Interviewer: The target is carbon monoxide dehydrogenase from Chloroflexota, possibly one domain of it: MKPELRILSLPCINSLEILLDFVYQRVIDSSLRNVWASITDPCVVEVHLPGQASVTKTGDKKYRVSFKISVGFFRPTVNINVHLSGIVNQASVDIEVTGKSMGAAVCGVGTIVIAPTDVGLTNLEINAEVQSSGLLNNVDDSKIKTATAEFIDAYLSKVETV

The starting minibinder is: SIGGLSPAQRDRLMRKLARFLQRNEEMFDLIAEGRFETVAERFREALRREGEEGVFTTEQILAAIEEQKRMLIDIFLNLAAAILRSN

Designer: Every structure and outcome here comes from computational prediction, with nothing measured.

Interviewer: My colleague thinks the binder edit S86→N weakens binding. Does it?

Designer: No, predicted binding is comparable. At the end of binder helix 4, serine touches target P50. Asparagine instead meets target I69 and hydrogen-bonds to the backbone of S70, apparently an even trade. The starting sequence remains the working design.

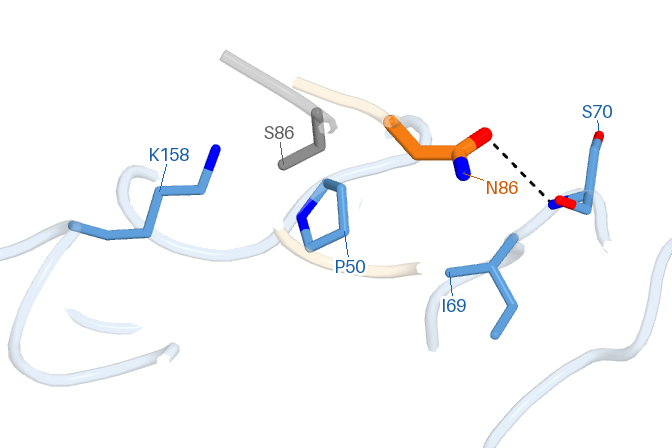
S86→N, with the old side chain gray, the new one orange, and target P50, I69, S70 and K158 blue. Dashes in these pictures mark polar contacts in a single prediction; the text goes by what most predictions agree on, which may be fewer bonds.

Interviewer: Is binding preserved with A32→L and L77→W?

Designer: No, it's predicted to fall, so neither stays. Leucine in helix 2 keeps alanine's contacts with target G134 and L135. Tryptophan in helix 4 still meets target V139 and K143 but trades A147 for D140. The binder shifts, and its L79 and A82 leave target I69. Added bulk at either position may be displacing it.

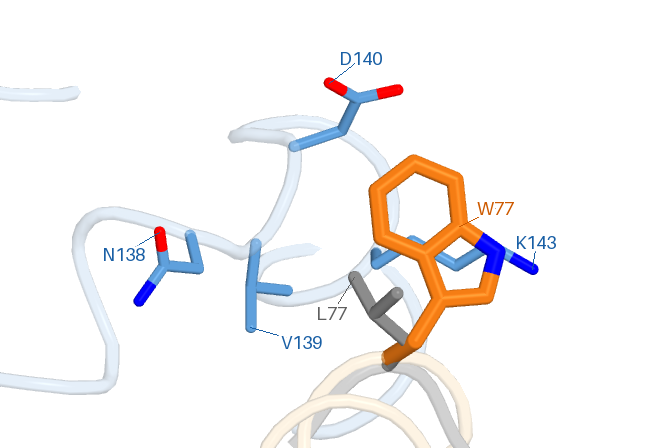
L77→W near target N138, V139, D140 and K143, with the old binder laid onto the new pose.

Interviewer: Would L79→M strengthen the binder's grip?

Designer: No, modelled binding stays roughly where it was. This helix 4 position keeps target I69 and, as methionine, also reaches V78 and F151. The extra contacts bring no clear benefit, so leucine stays.

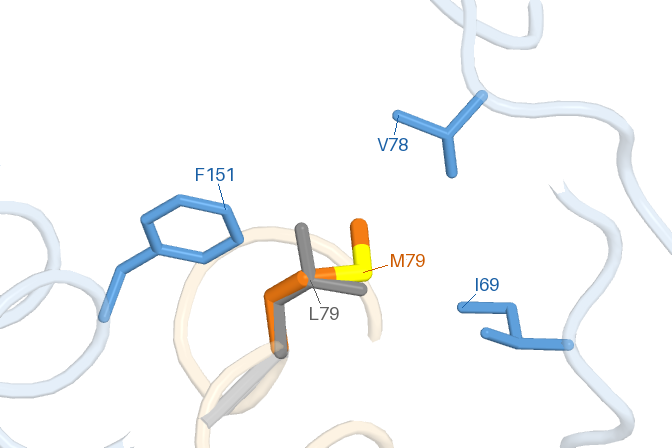
L79→M beside target I69, V78 and F151.

Interviewer: Does L77→A strengthen or weaken the complex?

Designer: It strengthens it in the prediction and enters the working design. Leucine lies against target V139, K143 and A147, while alanine touches only V139. Elsewhere, binder M14 and M71 reach target F73, and binder D29 forms a salt bridge with target K100, though some helix 4 contacts go. A smaller side chain probably lets the whole binder settle better.

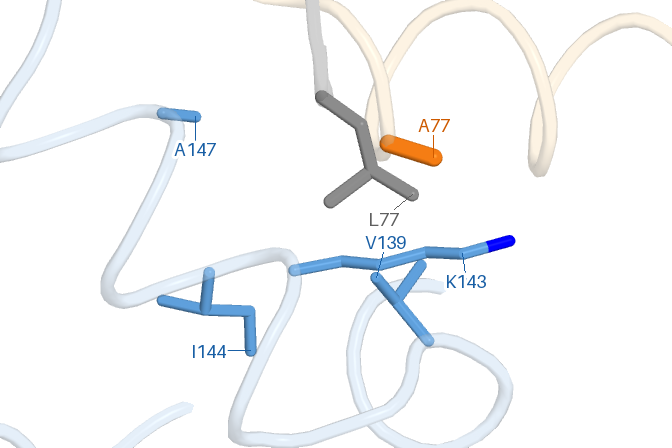
L77→A beside target V139, K143, I144 and A147.

Interviewer: Is Q22→W a poorer binder, as my colleague suspects?

Designer: No, computed binding is similar, and glutamine stays. From helix 1, it hydrogen-bonds to the backbone of target F73 and R75. Tryptophan gives up those bonds, keeps target F74 and adds P76 and M102, so new nonpolar contact may offset the loss.

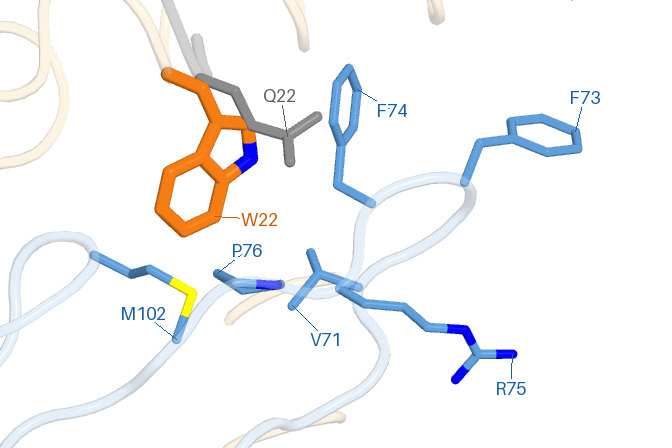
Q22→W among target F73, F74, R75, P76 and M102.

Interviewer: Does binding hold up with F76→N and A82→E?

Designer: It's predicted to hold and improve, so both helix 4 edits are carried forward. Phenylalanine rests against target M102, A104, L135 and L136. Asparagine keeps A104 and L136 and hydrogen-bonds to the backbone of M102, suggesting that this greasy patch has a use for a polar group. Glutamate leans on target V71, which alanine only grazes, and binder N78 gains a hydrogen bond to target K143. Neither edit can take the credit alone.

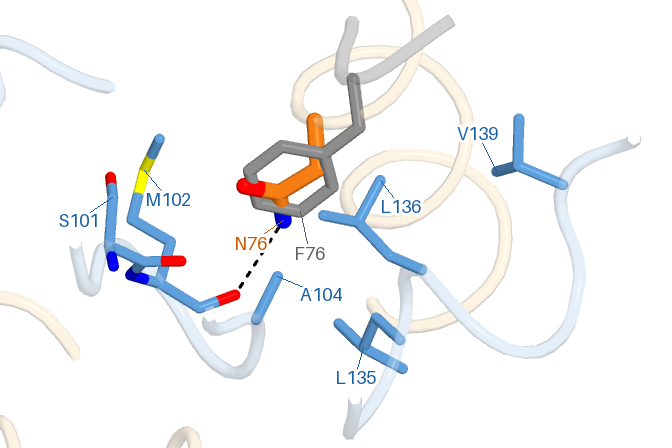
F76→N among target S101, M102, A104, L135 and L136.

Interviewer: Would L72→A tighten the hold on the target?

Designer: No, the modelled hold weakens, so leucine stays. From helix 4 it spans target F74, M102 and L135, whereas alanine reaches only M102. Trimming it probably leaves a gap between those hydrophobic side chains.

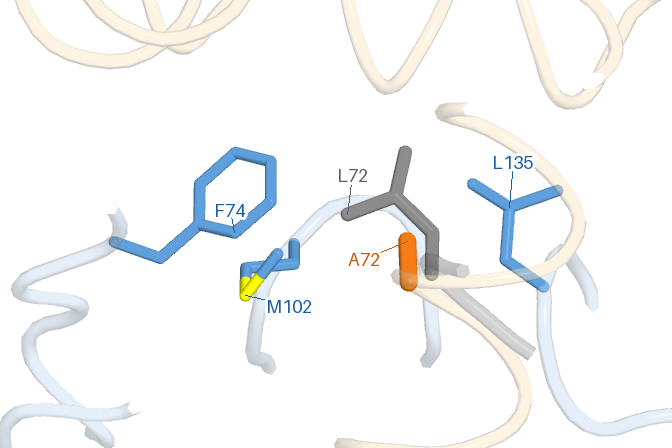
L72→A beside target F74, M102 and L135.

Interviewer: Do D11→I and F28→A strengthen or weaken the complex?

Designer: They're predicted to weaken it, and both are dropped. Isoleucine in helix 1 makes fuller contact with target F73 than aspartate does. In helix 2, phenylalanine touches target F74 and M102, but alanine keeps only M102. Losing aromatic packing is a plausible cause, though the edits aren't separated.

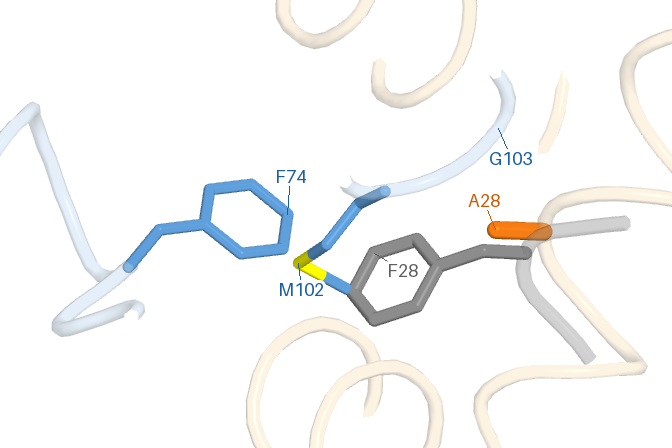
F28→A beside target F74, M102 and G103.

Interviewer: My colleague expects poorer binding from M14→E with I83→V. Do you agree?

Designer: Yes, predicted binding is far poorer, so the working design stands. Glutamate in helix 1 still meets target F73, but puts a charge against a ring that methionine likely suits better. In helix 4, the shorter valine keeps target F67 and trades F151 for I69. Either edit could be costly, and the contacts alone don't explain so large a drop.

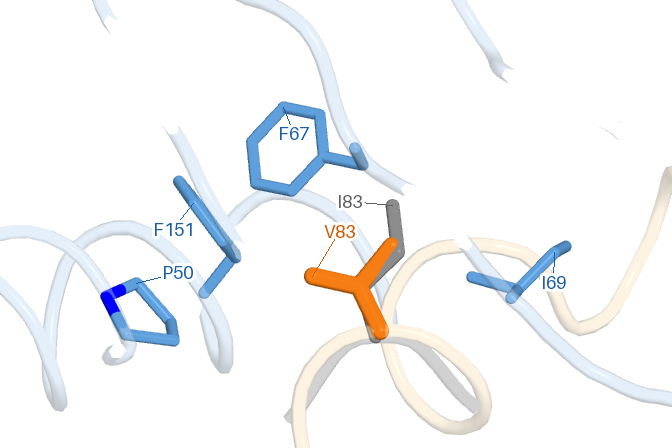
I83→V among target P50, F67, I69 and F151.

Interviewer: Is binding preserved with R15→V and A18→L?

Designer: No, it's reduced in the prediction, and neither stays. Both helix 1 positions still touch target F73, and position 18 keeps target F74 too. However, binder Q22 loses its hydrogen bonds to the target backbone, and binder L21 leaves target F74. The new branched side chains may change how the helix sits against that loop.

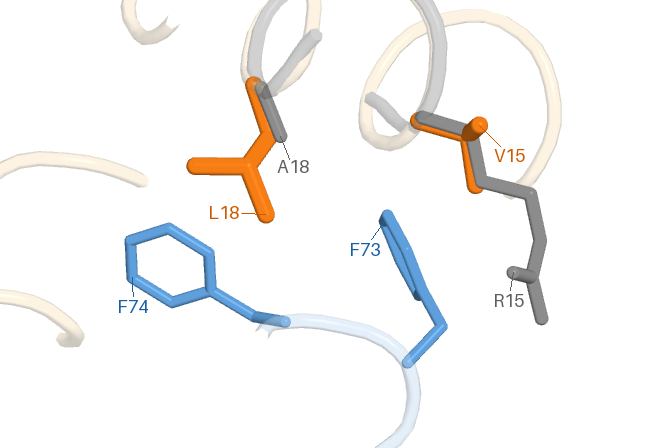
R15→V and A18→L beside target F73 and F74.

Interviewer: Would S86→N strengthen the grip of the current working design?

Designer: No, computed binding hardly moves, so serine stays. Here it only brushes target G51 and I69. Asparagine sits more fully against I69, while binder L21 loses target F74.

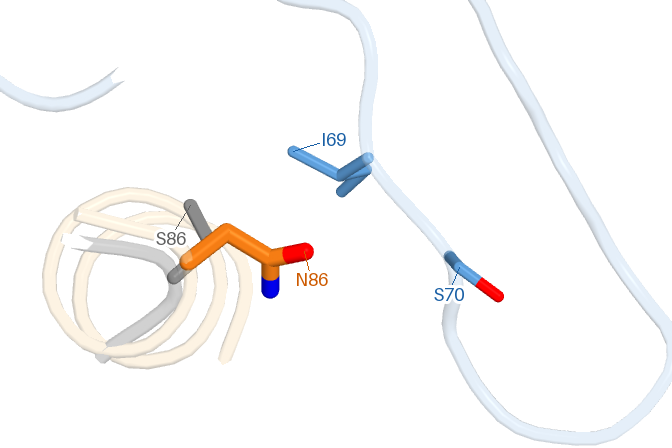
S86→N beside target I69 and S70.

Interviewer: Do Q22→W and E82→M make the complex stronger or weaker?

Designer: Far weaker, by prediction, so both are set aside. Tryptophan again swaps backbone hydrogen bonds for nonpolar contacts, and methionine meets target I69 where glutamate meets V71. Binder L21, F28 and Q68 all lose target F74. Since Q22→W alone is about neutral in an earlier design, the damage may come from methionine, the pairing or the changed background.

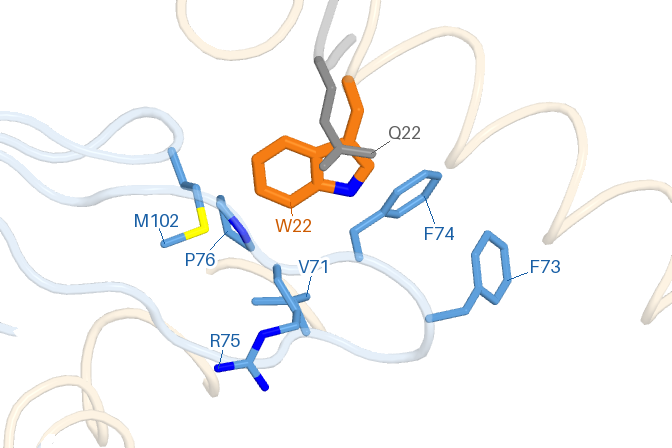
Q22→W among target V71, F73, F74, R75, P76 and M102.

Interviewer: My colleague thinks N76→Q, E82→A and S86→N together reduce binding. What's your opinion?

Designer: They're predicted to increase it, and all three join the working design. Glutamine keeps target A104 and L136 and hydrogen-bonds to the backbone of S101 as well as M102, perhaps through its longer reach. Alanine largely withdraws from target V71, and binder N86 settles against target I69. The added bond is an appealing explanation, but no variant isolates it.

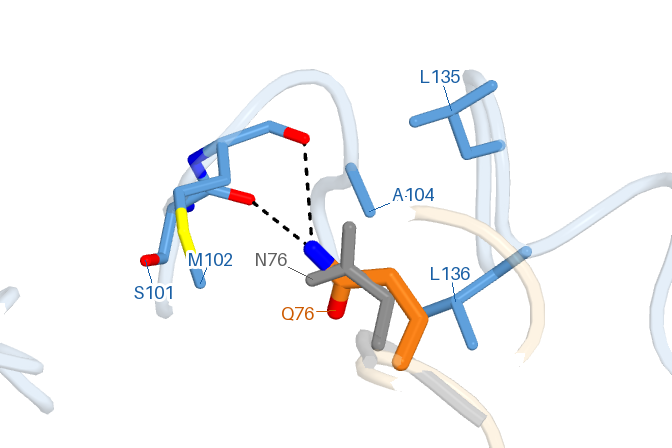
N76→Q among target S101, M102, A104, L135 and L136.

Interviewer: Is binding maintained with Q76→H, A77→L and L84→Q?

Designer: No, modelled binding falls, so none of these helix 4 edits is kept. Histidine retains the backbone bonds to target S101 and M102 but loses L136. Leucine touches target V139 and K143 as alanine does, while restoring bulk disfavored earlier. Glutamine at 84 keeps target A154 but loses the F151 ring. Any of these could contribute.

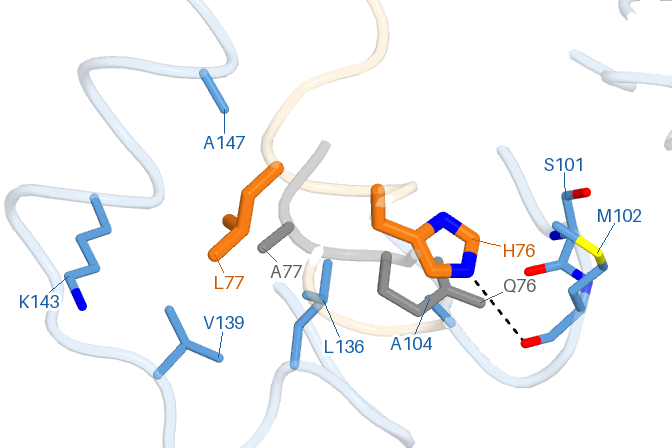
Q76→H and A77→L near target S101, M102, L136, V139 and K143.

Interviewer: Would F28→Y with I75→Y strengthen the grip?

Designer: No, the predicted grip is far weaker, and both are dropped. Binder Y28 keeps target M102 but loses F74. In helix 4, binder Y75 keeps target V71, adds P76 and M102 and hydrogen-bonds to S101, yet also loses F74. So do binder A18, L21 and Q22. The larger side chains seem to disrupt the pocket around that ring.

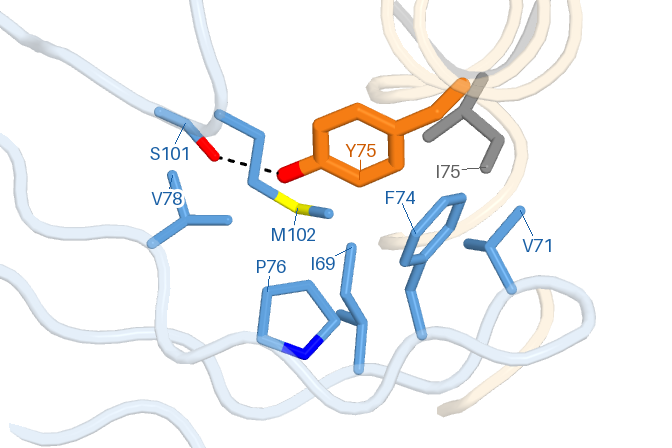
I75→Y among target V71, F74, P76, S101 and M102.

Interviewer: Which design ranks best overall?

Designer: The one carrying F76→Q, L77→A and S86→N, which is predicted to bind far better than the start, with a confidently modelled interface: SIGGLSPAQRDRLMRKLARFLQRNEEMFDLIAEGRFETVAERFREALRREGEEGVFTTEQILAAIEEQKRMLIDIQANLAAAILRNN

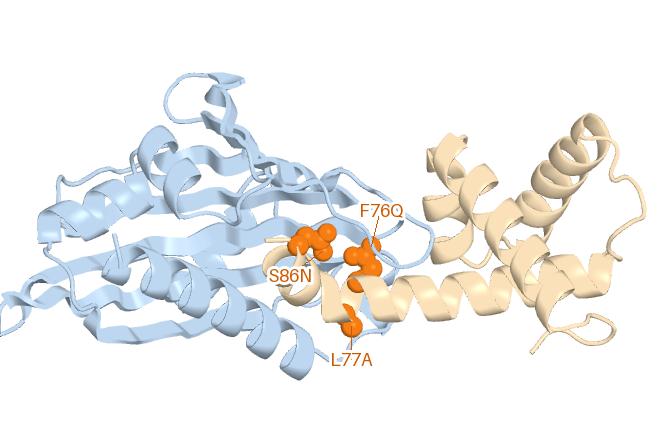
The final complex, with the target pale blue, the binder pale orange, and side chains that differ from the start as orange spheres.

Interviewer: What does this target want from a binder?

Designer: The predictions favor a close, mostly nonpolar fit around target F73 and F74, supplied by binder M14, A18, L21, F28, L72 and I75. Farther along helix 4, they favor hydrophobic I83 and L84 against target F67, I69 and F151. The best design also offers amides to the target's backbone from binder Q22 and Q76, and pairs binder D29 with target K100.

The clearest preferences, from single edits, are for a small side chain at binder position 77 and for leucine over alanine at 72. Positions 79 and 86 tolerate the alternatives tried. Less certainly, since the edits come in groups, the predictions argue against a charge at 14, a shorter side chain at 83, and added bulk at 18, 28 or 75 that could disturb the fit around target F74.